User: The target is the flagellar secretion chaperone FliS from Candidatus Caldatribacterium.

Target sequence: MNAYGAMLVRNYQENSVNTASPVRLVVLLYQGAIRALRLAGCYFQDGDSVKAHSEVLQAEKIVLELIGALNFKEGGEIARNLFQLYQFILKQCALVEAESARELIPSLVRILEGLKEAWQEIEKNGPKITGSV

Starting minibinder: MSQEAKEKAADLLLFMKTLAYNNLVKSGELDLVDEYSERIKNFVKNADEEIIEKYYDKFMEKFGGDDDDYSLEEIEEFLEEAIEEVEESQ

A model of the two together, with the target as the first chain:
Amino acid sequence: MNAYGAMLVRNYQENSVNTASPVRLVVLLYQGAIRALRLAGCYFQDGDSVKAHSEVLQAEKIVLELIGALNFKEGGEIARNLFQLYQFILKQCALVEAESARELIPSLVRILEGLKEAWQEIEKNGPKITGSV
Amino acid sequence: MSQEAKEKAADLLLFMKTLAYNNLVKSGELDLVDEYSERIKNFVKNADEEIIEKYYDKFMEKFGGDDDDYSLEEIEEFLEEAIEEVEESQ
């Protein structure tokens, strides 16, 4: 595990110790990633490329945490499908960071918002197995 | 609606959105994300317990296997059938 991967595992473990609901943690991670991408969009519009790229990097770190939270044994096909989406989001974030392709940001936000909404319904109505994702 | 049906409804919302988004990504049709999100949300919101149970089972039967080559057309047919059933049930 590289130094970046070790940092993400540690941050996840610290958050889990303080969290009563793993689904709540997932919702918070989604909120953080969405906020970072929206800020990046705003900074691109303002011409502040340095801050924009910093926020894209923050979103990438959060999506890596979401990947680390996946439970492929208990999540089954949904965990694999989520993994594919997270990989797509990371690839698009890399393009935004490397080429300032800011036009990619709105679709990433829409995907994350749609998924967050579903996780919020699971948090509201489903106490059981959703914490393993 | 029973607690079990509520849990299935929430799970179905996540499963259907995830499958649809994966296909929209593969086809490059990202401008359709909001349309599918709204249609799926409205189906799950308006479906009664019997429809949720039926379409949860249908979803798992059709898409729950290890085959990940489902087309957007197959997803659309599933969603259209589900929406029509809700509309007929009022």

Expert: Every structure and outcome here is computed, not measured.

User: Do Q3H and T18Q together preserve, improve or reduce binding?

Expert: They reduce predicted binding, leaving no reliable pose. In the binder's first helix, Gln3 hydrogen-bonds to the backbone of target Asn125, and Thr18 rests against target Ile78, Asn81, Leu82 and Leu85. Glutamine may be too long and polar for that patch, but either substitution could be responsible.

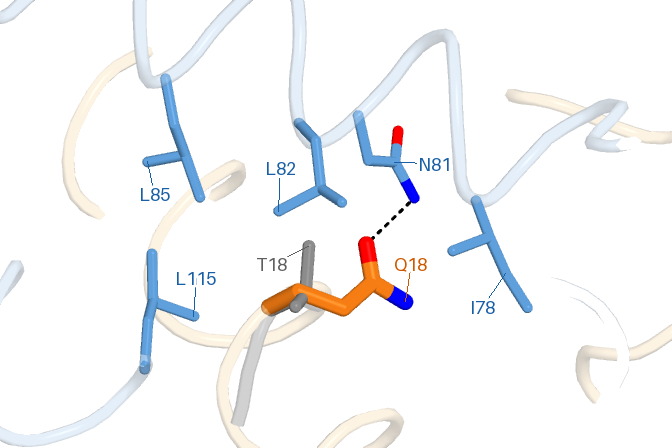
T18Q near target Ile78, Asn81, Leu82 and Leu85, with the old side chain gray, the new orange and target residues blue. Throughout, dashed lines are the polar contacts of just the one model drawn; only those that persist from model to model count as bonds in the text.

User: Would a K41Y variant lose its grip?

Expert: No, its predicted grip stays about the same. Lys41, in the binder's second helix, forms a salt bridge with target Glu117. Tyrosine instead meets target His53 and Glu97 in a different pose, so this says little about the bridge's value. The starting design remains the running best.

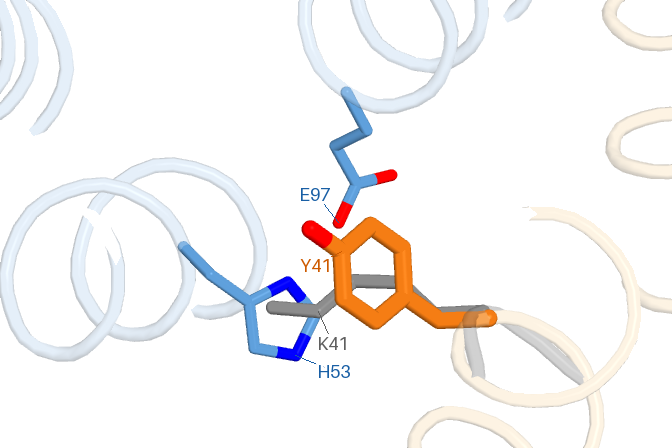
K41Y near target His53 and Glu97, with the old binder laid onto the new pose.

User: Briefly: E7I plus Y21Q, and binding?

Expert: Little predicted effect, so neither is kept. Binder Glu7 lies against target Gly126, which isoleucine only grazes. Binder Tyr21 covers target Leu85, Ile111, Gly114 and Leu115, and glutamine retains all but Gly114, perhaps because it is long enough to reach.

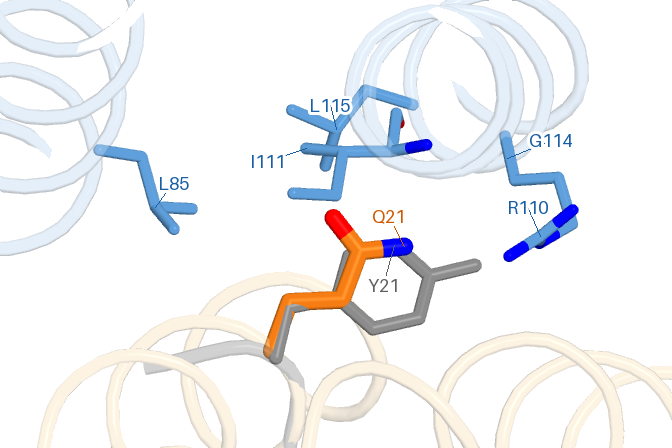
Y21Q near target Leu85, Ile111, Gly114 and Leu115.

User: Does N22K outperform the running best?

Expert: Yes, it is predicted to, and it becomes the running best. Binder Asn22 hydrogen-bonds to the backbone of target Asn81 and touches Leu85. Lysine also bonds to Asn81 while lying along Asn81, Gln84 and Leu85, so its longer carbon chain probably adds useful packing.

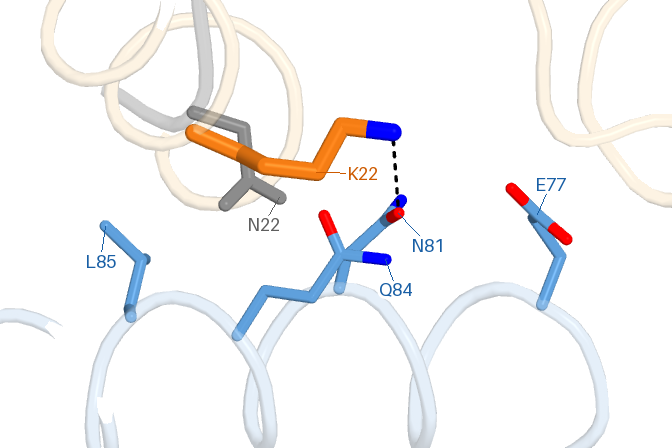
N22K near target Asn81, Gln84 and Leu85.

User: What's the binding outcome of T18A with V25K?

Expert: A large predicted reduction, with no dependable pose. Binder Thr18 sits against target Asn81 and Leu82, and binder Val25 against target Phe88. Alanine may leave a gap, while lysine brings charge to a nonpolar contact. Their effects can't be separated.

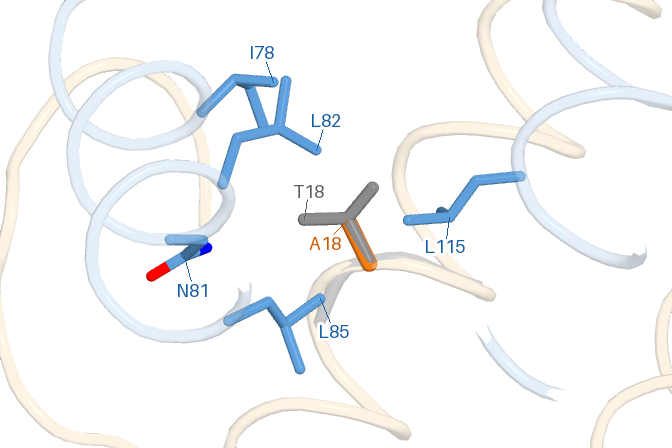
T18A on the earlier pose, near target Asn81 and Leu82.

User: Is binding preserved, improved or reduced after A10T and L14F?

Expert: Sharply reduced in the prediction, and the pose becomes uncertain. Binder Ala10 fits against target Glu121 and Ile122, and binder Leu14 against target Ala118, Trp119 and Ile122. Both replacements are bulkier, suggesting crowding at one or both sites.

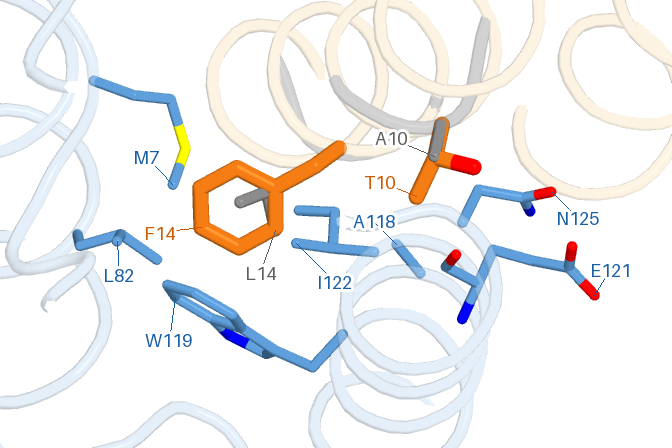
L14F and A10T on the earlier pose, near target Ala118, Trp119, Glu121 and Ile122.

User: Would A10F with Y70M loosen the grip?

Expert: Yes, the modelled grip loosens greatly, and no convincing pose emerges. Phenylalanine may not fit where binder Ala10 meets target Glu121 and Ile122. However, Tyr70, in a binder loop, touches target Glu77, and replacing it could also matter.

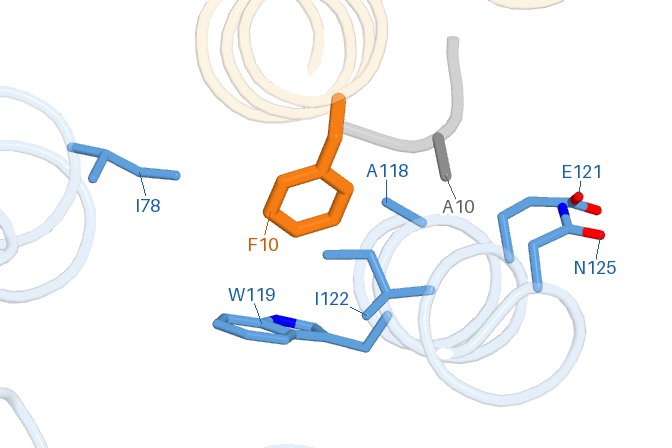
A10F near target Glu121 and Ile122.

User: In short, K17Y plus D34A, and binding?

Expert: A large predicted improvement, and both enter the running best. Binder Lys17 makes a salt bridge to target Glu117 and a hydrogen bond to Gly114's backbone. Tyrosine hydrogen-bonds to Glu117 and lies over Gly114 and Ala118, whose small size plausibly leaves room for a ring.

Binder Asp34 gives up its salt bridge with target Arg110, which alanine hardly reaches, and binder Leu30 gains contact with target Leu104. Neither substitution can take sole credit.

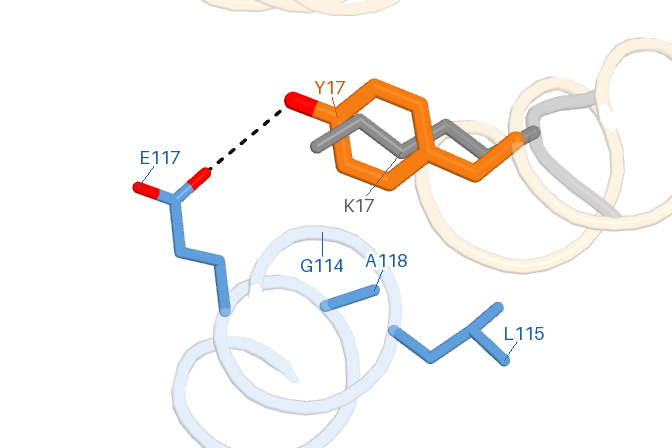
K17Y near target Gly114, Glu117 and Ala118.

User: Does L30E with D67E outperform the running best?

Expert: No, it is predicted to fall far short, with no trustworthy pose. Binder Leu30 nestles against target Phe88, Leu104 and Ser107, where burying a charge would be costly. That seems the likelier cause, since binder loop residue Asp67 only brushes target Glu77.

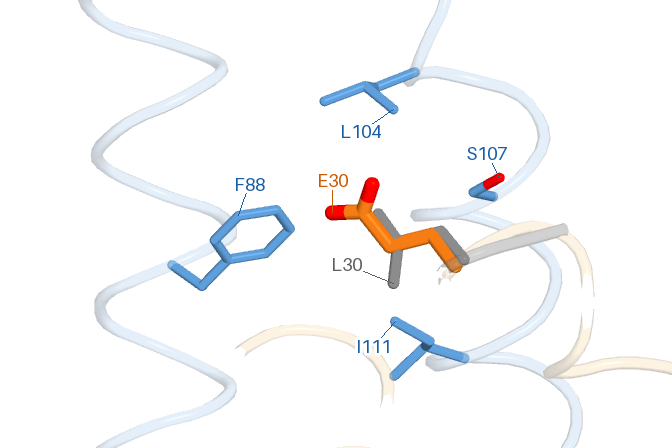
L30E on the earlier pose, near target Phe88, Leu104 and Ser107.

User: What's the binding outcome of A34R?

Expert: A steep predicted reduction, without a reliable pose. Binder Ala34 sits at the edge of target Arg110's reach. A long, positive arginine there probably repels or crowds it.

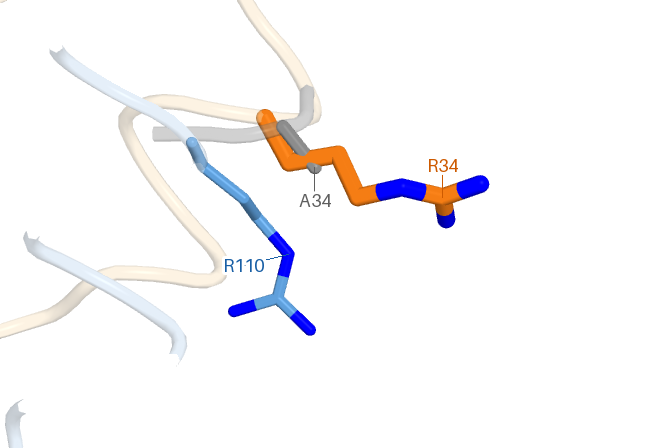
A34R on the earlier pose, near target Arg110.

User: Do V25M and F63K preserve, improve or reduce binding?

Expert: They reduce predicted binding. Like valine, binder Met25 touches target Phe88, and it adds Leu85, but binder Lys22 loses Leu85 and binder Leu30 loses target Leu104. Methionine may displace its neighbours. Phe63, in the binder's third helix, skims target Glu77, whereas lysine makes no lasting contact and might disturb the binder's own packing.

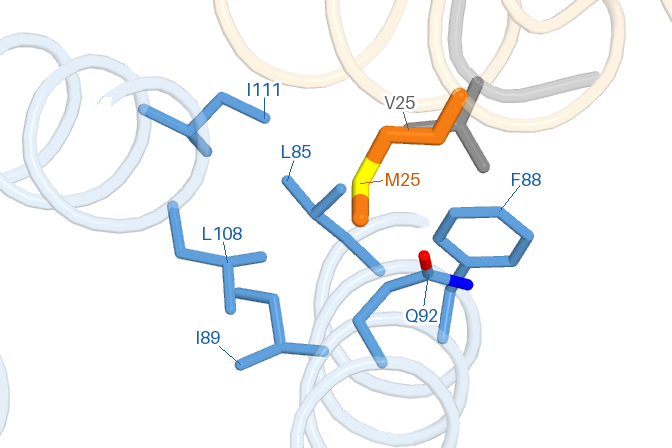
V25M near target Leu85 and Phe88.

User: Would a variant with D11Y and N23L lose its grip?

Expert: No, its predicted grip tightens, making it the running best. Binder Asp11 scarcely reaches target Asn2 and Ile122, while tyrosine settles against Ile122, a suitably nonpolar partner. Binder position 23 has no stable target contact before or after.

Elsewhere, binder Phe59 meets target Ile78 and binder Tyr70 hydrogen-bonds to target Glu77, though binder Lys22 leaves target Gln84 and Leu85. The gain can't be assigned to one change.

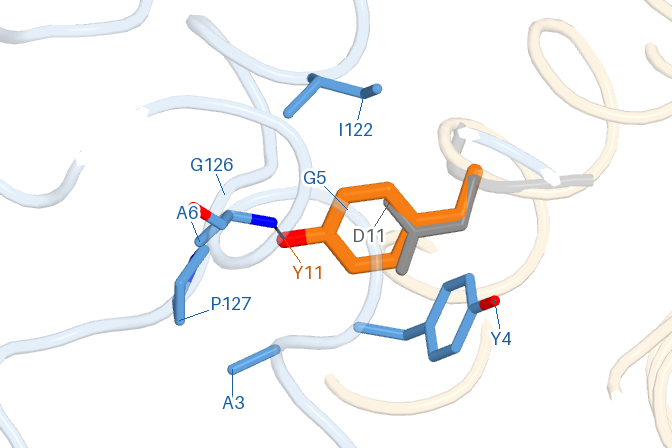
D11Y near target Tyr4, Gly5 and Ile122.

User: Briefly: V25I plus Y70N, and binding?

Expert: Essentially no predicted effect, so neither carries forward. Binder Ile25 preserves valine's contact with target Phe88. Binder Asn70 keeps the hydrogen bond to target Glu77, but loses tyrosine's packing there and its bond to Asn81. The ring appears dispensable in this pairing.

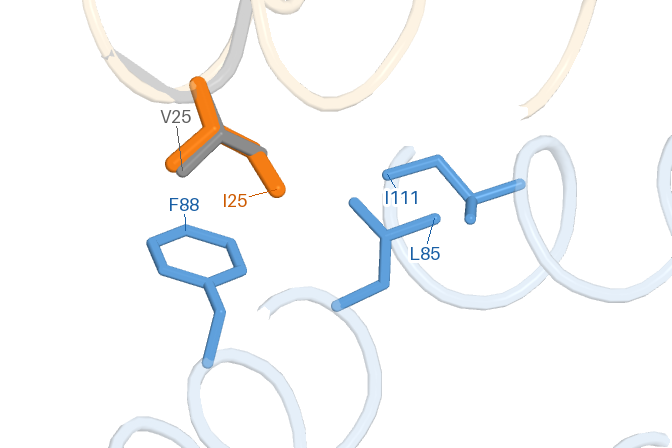
V25I near target Leu85, Phe88 and Ile111.

User: Does Y21N with V25A outperform the running best?

Expert: No, it is predicted to do much worse. Binder Asn21 retains target Leu85 and Ile111 but loses Gly114 and Leu115, while binder Ala25 still touches target Phe88. Binder Leu30 and Phe59 also lose target Leu104 and Ile78, respectively. Shrinking both side chains probably underfills this nonpolar surface.

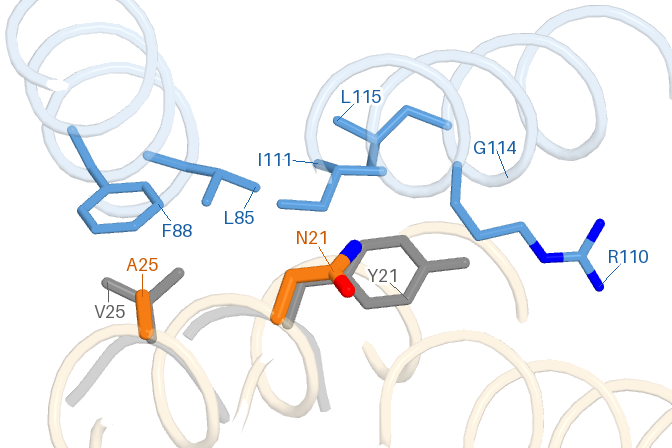
Y21N and V25A near target Leu85, Phe88, Ile111, Gly114 and Leu115.

User: What's the binding outcome of Y11D with K22L?

Expert: No meaningful predicted shift, so the running best stands. Binder Asp11 touches target Tyr4 in place of Ile122. Binder Leu22 trades lysine's hydrogen bond to target Asn81 for packing along Asn81, Gln84 and Leu85. That packing may offset the losses.

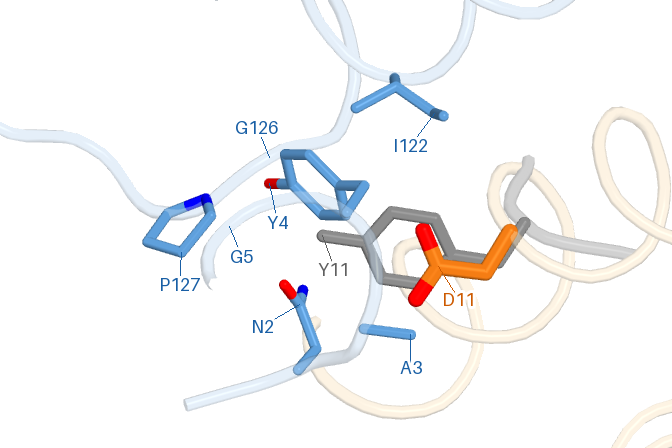
Y11D near target Tyr4 and Ile122.

User: Is binding preserved, improved or reduced after L14R and A34L?

Expert: Greatly reduced in the prediction, with no credible pose. Arginine puts charge where binder Leu14 meets the nonpolar target residues Ala118, Trp119 and Ile122. That is a plausible cause, though leucine at binder position 34 might also crowd target Arg110.

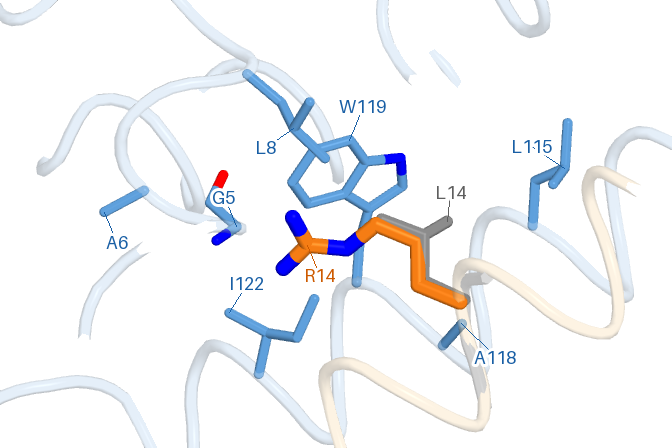
L14R on the earlier pose, near target Ala118, Trp119 and Ile122.

User: Which design is best overall?

Expert: The one carrying D11Y, K17Y, N22K, N23L and D34A. It is predicted to bind far better than the start, with a confidently modelled interface.

Its sequence: MSQEAKEKAAYLLLFMYTLAYKLLVKSGELDLVAEYSERIKNFVKNADEEIIEKYYDKFMEKFGGDDDDYSLEEIEEFLEEAIEEVEESQ

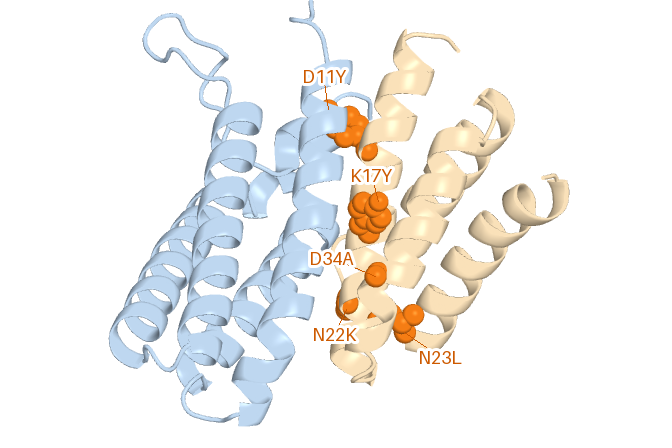
The final complex, with the target pale blue, the binder pale orange and side chains that differ from the start as orange spheres.

User: What does this target want from a binder?

Expert: The predictions favor a closely fitted first helix, supported by the second, though paired substitutions leave most individual preferences tentative.

On the binder, they favor small Ala10 against target Glu121 and Ile122, aliphatic Leu14 against target Trp119, and compact Thr18 against target Leu82. Tyr17 suits target Gly114, Glu117 and Ala118. Position 21 seems to need enough length to reach target Leu115, and position 22 suits lysine, or possibly leucine, along target Asn81. Valine or isoleucine at 25 and leucine at 30 cover target Phe88. Binder positions 11 and 70 look more forgiving.

The predictions argue against charge at binder positions 14, 25 and 30, extra bulk at 10, and shrinking 21 and 25 together. The clearest thing to avoid is arginine at 34, beside target Arg110.